# Exploring a nanobody interface with a response regulator

The target is a response regulator transcription factor from Actinomycetes, possibly just one domain of it.

Target sequence: ATPAGNRARELARLAGQRSPGSTTGGQVELTAREREVARLAAQGLRTRDIAGRLRVSPRTVDTHLAHIYGKLGVSSRVELVRLLSVAP

Starting nanobody: QVQLQESGGGLVQPGGSLRLSCAASGSIANVLRVGWYRQAPGKQREPVAISVLNLLESYAEPVKGRFTISRDNAQNKVYLQMNSLKPEDTAVYYCWLQASPTAPPSWGQGTQVTVSS

The site combines helical residues (R35, A38, R39, L72 and R82 to S85) with loops (G26 to L30, G73, V74 and V86 to P88). Numbering runs sequentially along each chain, without an antibody scheme. Every structure here, like every gain, loss or neutral result, is a computational estimate rather than a measurement.

Each variant changes the binder's best design so far and is compared with it. The starting nanobody has no reliably modelled position on the target.

## L to K at position 53, N to D at position 54

What do two opposite charges do in CDR2? Predicted binding is improved, and both changes are kept. A credible complex emerges, though the contacts do not explain why: binder K53 only grazes target V28, and binder D54 lies near the similarly charged target E29.

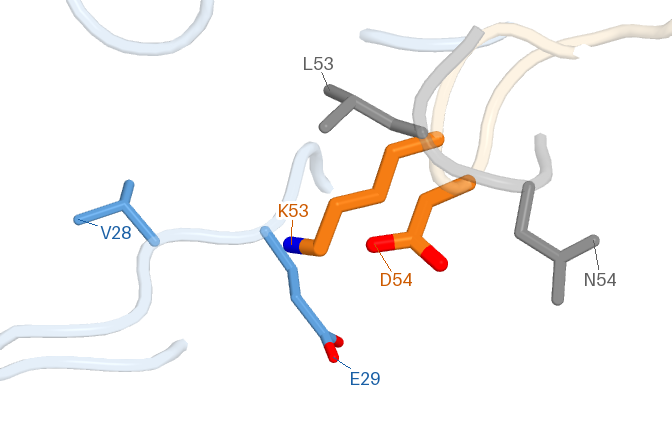
Binder K53 and D54 near target V28 and E29, with the old binder overlaid on the new pose (old side chains gray, new orange, target blue). These views use one predicted model apiece and draw its polar contacts as dashes; the description keeps to bonds found in a majority of the models.

## L to I at position 55

Does swapping isomers in CDR2 matter? Predicted affinity is lower. Binder L55 rests against target L30, R35, A38 and L84, with a backbone hydrogen bond to R39, whereas the variant finds no reliable pose. Isoleucine branches closer to the backbone, which may fit poorly here.

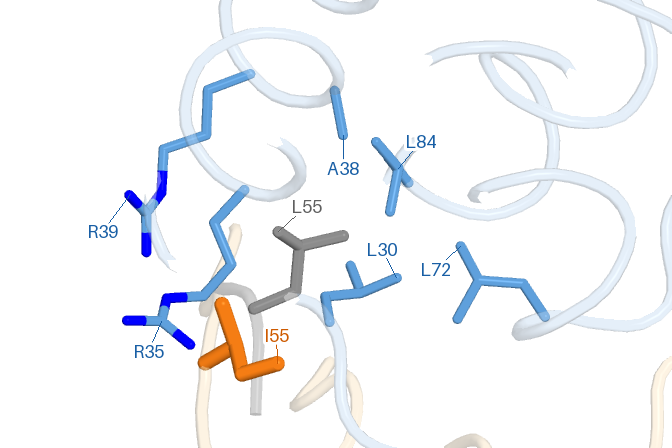
I55 replacing L55, overlaid on the earlier pose near target L30, R35, A38, R39 and L84.

## S to N at position 58

How does a larger polar residue fare in CDR2? Predicted binding is essentially unchanged, so serine stays. Binder S58 skims target L84 and V86, while N58 hydrogen-bonds to the L84 backbone and lies against V86. The pose shifts, with binder P105 gaining target P88 and binder P47 losing target A87, so the effects may cancel.

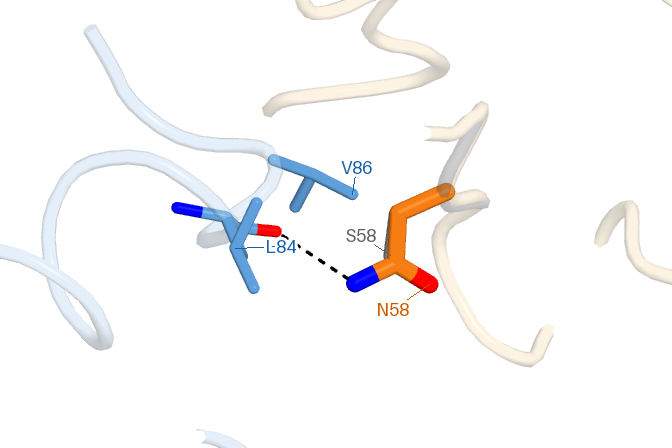
N58 replacing S58 near target L84 and V86, with the old binder overlaid on the new pose.

## L to I at position 32, P to Q at position 101

What follows from an isomer in CDR1 and an amide in CDR3? The result is a predicted loss. Either residue at binder position 32 contacts target L83. Binder P101 nestles against target G73, V74 and L83, but Q101 only brushes V74, E79 and R82. Losing the ring's fit is a plausible cause, though not isolated.

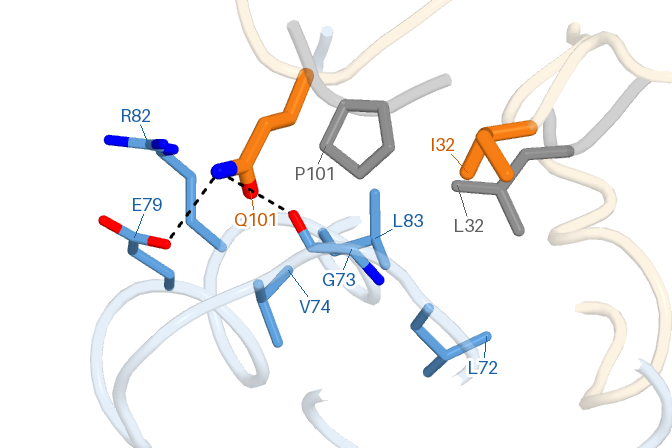
Binder changes to I32 and Q101 near target G73, V74, E79, R82 and L83.

## N to R at position 30, L to K at position 32, D to E at position 54

What about two positive charges in CDR1 and a longer acid in CDR2? This variant ranks worse. Binder K32 trades nonpolar contact with target L83 for a hydrogen bond to the G73 backbone, while binder R30 and E54 make no lasting contact. The pose moves, and binder L55 loses its packing against target R35, A38 and L84, perhaps outweighing the new bonds.

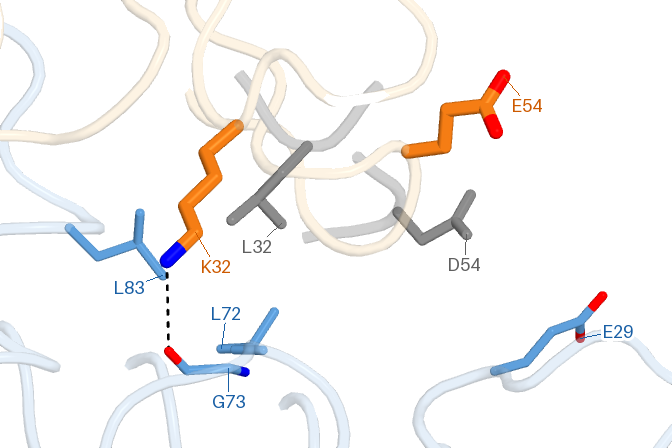
Binder changes to K32 and E54 near target E29, L72, G73 and L83.

## S to F at position 58

How does an aromatic ring do at this CDR2 position? It is computed to be unfavorable. Serine's light contact with target L84 and V86 gives way to no dependable pose, suggesting too little room for the ring.

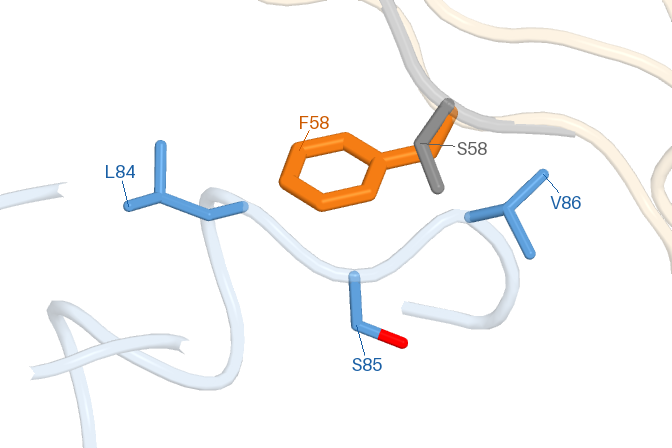
F58 replacing S58, overlaid on the earlier pose near target L84, S85 and V86.

## N to D at position 30, R to S at position 33

What happens when CDR1 gains an acid and loses a base? Predicted binding is greatly reduced, with no convincing complex. Binder N30 hardly reaches target Q27, but binder R33 hydrogen-bonds to the backbone of target L83 and S85 and leans on L83 and P88. Serine is probably too short to substitute.

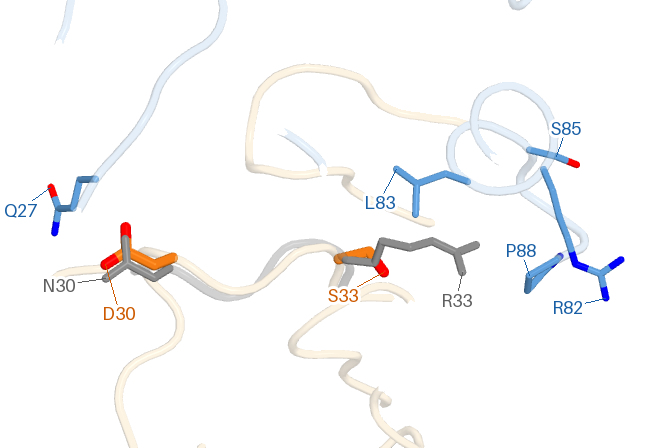
S33 and D30 replacing R33 and N30, overlaid on the earlier pose near target Q27, L83, S85 and P88.

## N to L at position 30, R to N at position 33

And leucine with asparagine at those positions? The predicted loss is large, and no trustworthy pose forms. Asparagine can donate hydrogen bonds, but lacks the reach and charge that arginine brings to the target backbone.

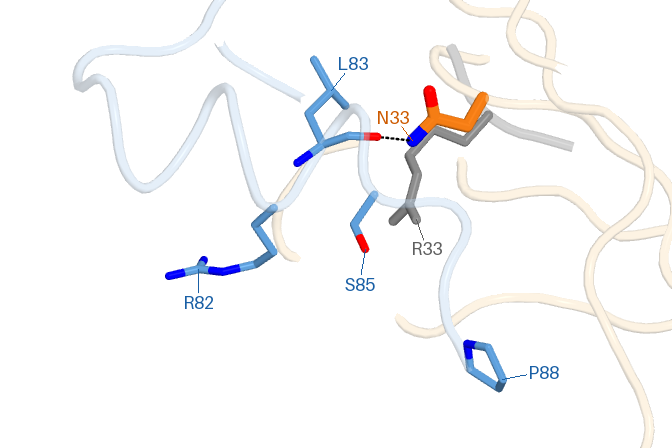
N33 replacing R33 near target R82, L83, S85 and P88.

## R to G at position 33

What does removing this side chain alone do? Predicted affinity is far lower, again without a reliable pose. This isolates binder R33 as important. It sits where a target helix ends, and its positive group likely suits the exposed backbone carbonyls there.

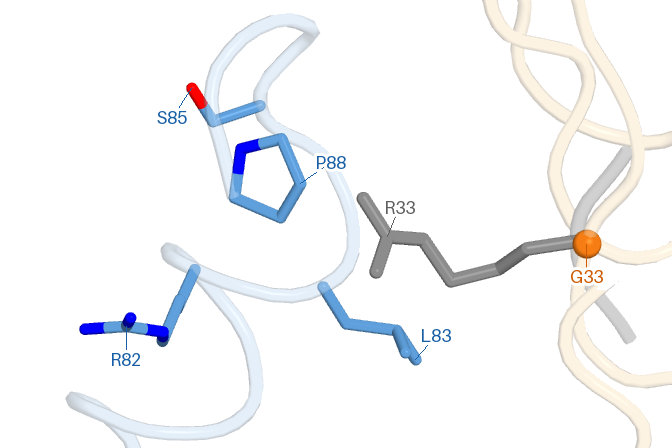
G33 replacing R33, overlaid on the earlier pose near target R82, L83, S85 and P88.

## I to M at position 50

How does an unbranched side chain fare at the start of CDR2? It brings a large predicted gain and is kept. Binder I50 contacts target V86, whereas M50 lies along S85 and A87. Binder R33 switches a backbone bond from target S85 to V86. In the binder's framework, P47 loses packing, but Y37 meets target A87 and bonds to the P88 backbone. Flexible methionine seems to let the target's tail settle differently.

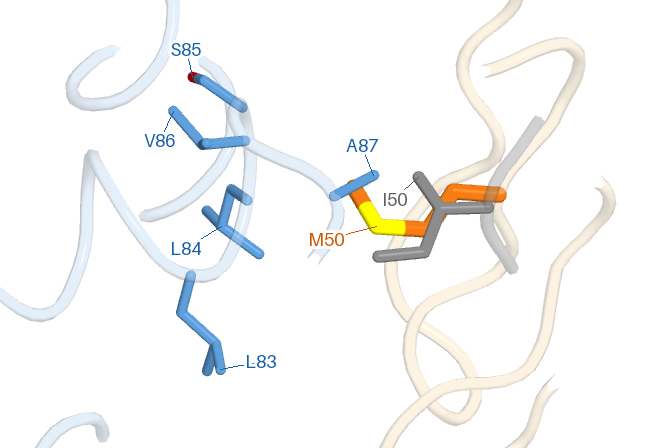
M50 replacing I50 beside target L83 to A87.

## K to L at position 53, L to G at position 55, S to N at position 58

What do these three CDR2 changes do together? Predicted binding is improved, and all three carry forward. Binder L53 packs against target V28, L30 and L72, a nonpolar patch that lysine scarcely engages. Binder G55 keeps the backbone bond to target R39, and binder N58 bonds to the target L84 backbone.

Binder L56 gains contact with target L30 and R35, perhaps using space vacated at position 55, while binder D54 loses a salt bridge to R35. No single change can claim the gain.

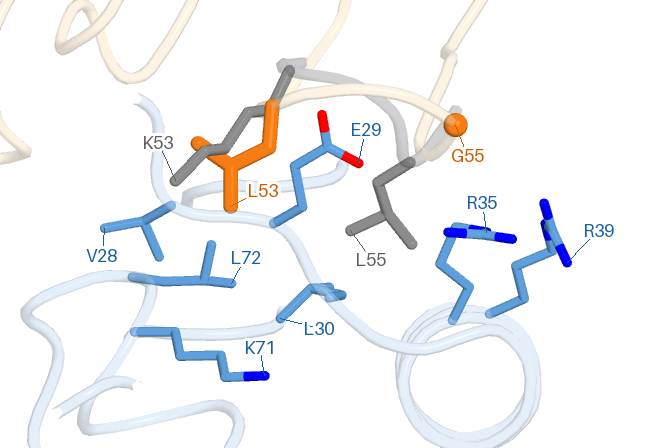
Binder changes to G55 and L53 near target V28, L30, R35, R39 and L72.

## A to N at position 29, M to P at position 50, L to F at position 56

What comes of an amide in CDR1 and two rings in CDR2? Predicted binding is reduced. Binder M50 now spans target L84 to A87, but P50 reaches only A87, a possible cause. Binder F56 keeps leucine's partners, and binder N29 loses faint contacts with target G26 and Q27.

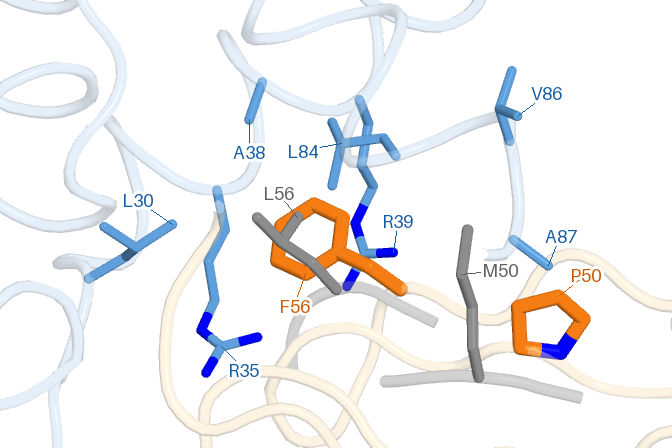
Binder changes to F56 and P50 near target L30, R35, R39, L84 and A87.

## M to I at position 50, G to L at position 55

What if both starting residues return? The variant ranks far worse. Binder I50 just grazes target V86, and although binder L55 contacts target R35 and R39, the pose shifts. Binder L32 and V52 lose target L72, and binder Y37 loses target A87. This fits the earlier preference for methionine, though leucine may contribute.

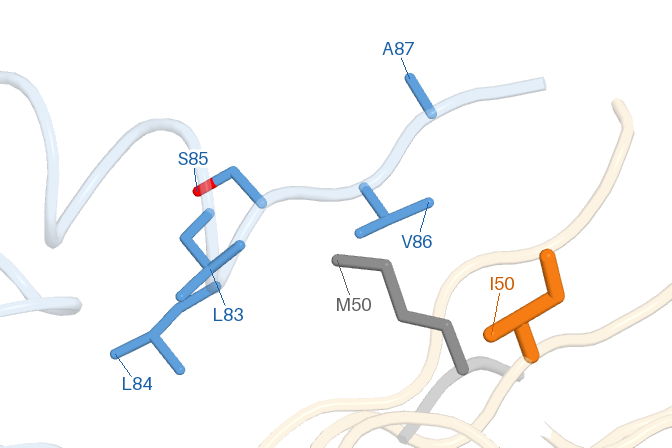
I50 replacing M50 beside target L83 to A87.

## D to E at position 54, G to I at position 55, P to S at position 101

How do two larger CDR2 residues combine with serine in CDR3? They are computed to be strongly unfavorable. Binder I55 adds packing on target R35, A38, R39 and L84, but binder E54 only skims the two arginines, and binder S101 retains just faint contact with target L83. In the shifted pose, binder R33 loses its bond to target V86. Local gains apparently cannot offset the wider disruption.

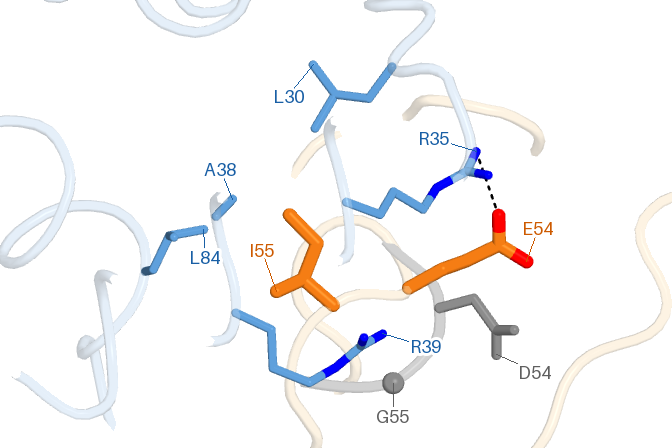
I55 and E54 replacing G55 and D54 near target R35, A38, R39 and L84, with the old binder overlaid on the new pose.

## V to Y at position 52, D to E at position 54

What about tyrosine with glutamate in CDR2? Predicted affinity falls sharply, and no credible pose remains. Binder V52 fits against target L72 and L84, where tyrosine may be too bulky. Binder D54 barely meets target R35, but its replacement cannot be ruled out as a cause.

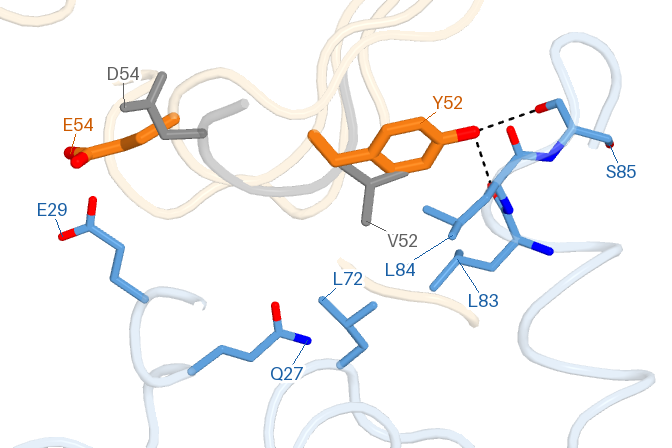
Binder changes to Y52 and E54 near target E29, L72, L83 and L84.

## M to V at position 50, G to S at position 55

How do two small side chains fare here? Predicted binding is much reduced. Binder V50 contacts target L84 and V86 but misses S85 and A87. Binder S55 touches target L30 without glycine's bond to R39. Binder R33 and Y37 lose their bonds to target V86 and P88 and find other contacts, suggesting a less favorable seating of the tail.

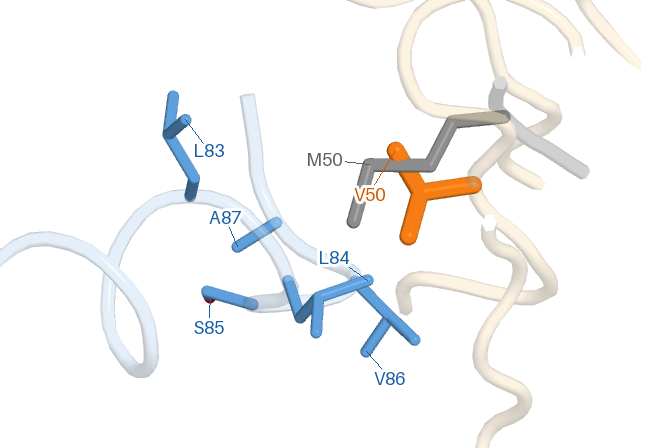
V50 replacing M50 beside target L83 to A87.

## V to A at position 34, M to I at position 50, V to I at position 52

What does reshaping three nonpolar residues do? It gives a large predicted loss. Binder position 34, in CDR1, makes no stable target contact either way, and binder I52 adds target L83. Binder I50, like valine, reaches only target L84 and V86, and the same two bonds disappear. Methionine's removal is the likeliest cause.

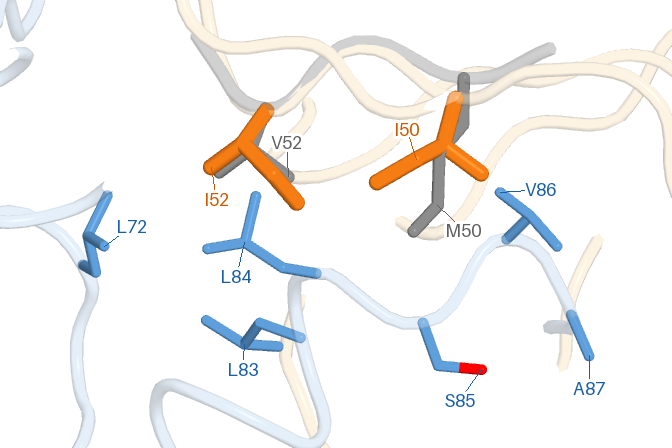
Binder changes to I50 and I52 near target L72 and L83 to A87.

## N to S at position 58, P to L at position 101

What follows from serine in CDR2 and leucine in CDR3? The pair ranks worse. Binder S58 preserves the bond to the target L84 backbone, but binder L101 only brushes target G73, V74 and L83. Proline's compact shape may matter more than nonpolar character alone.

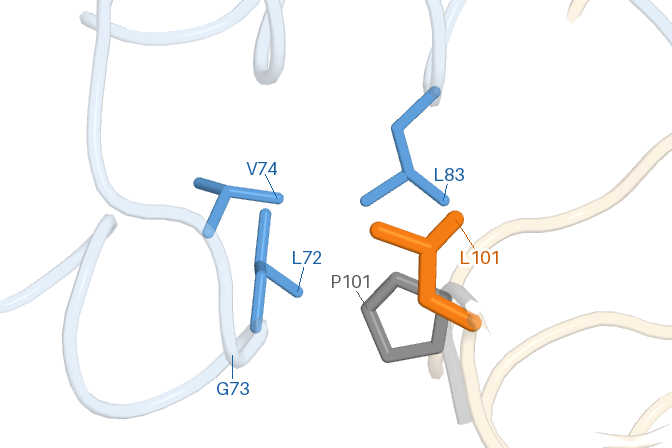
L101 replacing P101 near target L72, G73, V74 and L83.

## M to L at position 50, P to A at position 105

What about leucine in CDR2 and alanine in CDR3? Predicted affinity is far lower. Binder L50 misses target S85 and A87, and the bonds from binder R33 to target V86 and binder Y37 to target P88 vanish again. Binder A105 also loses proline's contact with target P88, so both changes may contribute.

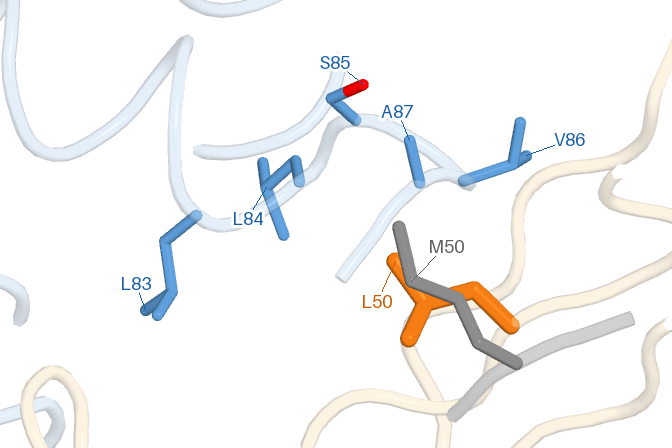
L50 replacing M50 beside target L83 to A87.

## What this target wants

The best design overall carries M50, D54, G55 and N58, with L53 restored. It ranks far better than the start and has a confidently predicted interface.

Final nanobody: QVQLQESGGGLVQPGGSLRLSCAASGSIANVLRVGWYRQAPGKQREPVAMSVLDGLENYAEPVKGRFTISRDNAQNKVYLQMNSLKPEDTAVYYCWLQASPTAPPSWGQGTQVTVSS

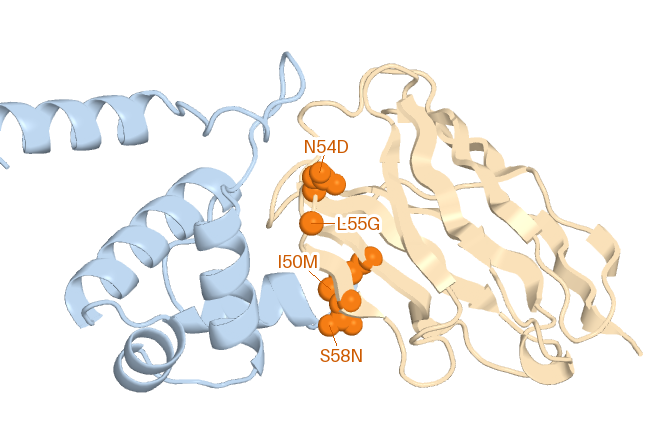
The final complex, with the target pale blue, the binder pale orange and side chains that differ from the start as orange spheres.

The predictions most clearly favor two binder residues: long, positive R33, bonding to the backbone of target L83 and V86, and flexible, unbranched M50, lying along target L84 to A87. Binder Y37, P47, W96 and P105 help cradle the target's tail.

Elsewhere they favor modest nonpolar side chains at binder positions 32, 52, 53 and 56, covering target V28, L30, L72, L83 and L84. They also favor glycine at 55, a small polar residue at 58, and proline at 101 against target G73, V74 and L83. Much of this evidence comes from combined changes, so it is less certain.

The predictions argue against shortening R33, putting branched residues or proline at 50, placing aromatic bulk at 52 or 58, and replacing P101. Above all, they disfavor buying one new contact at the cost of the surrounding fit.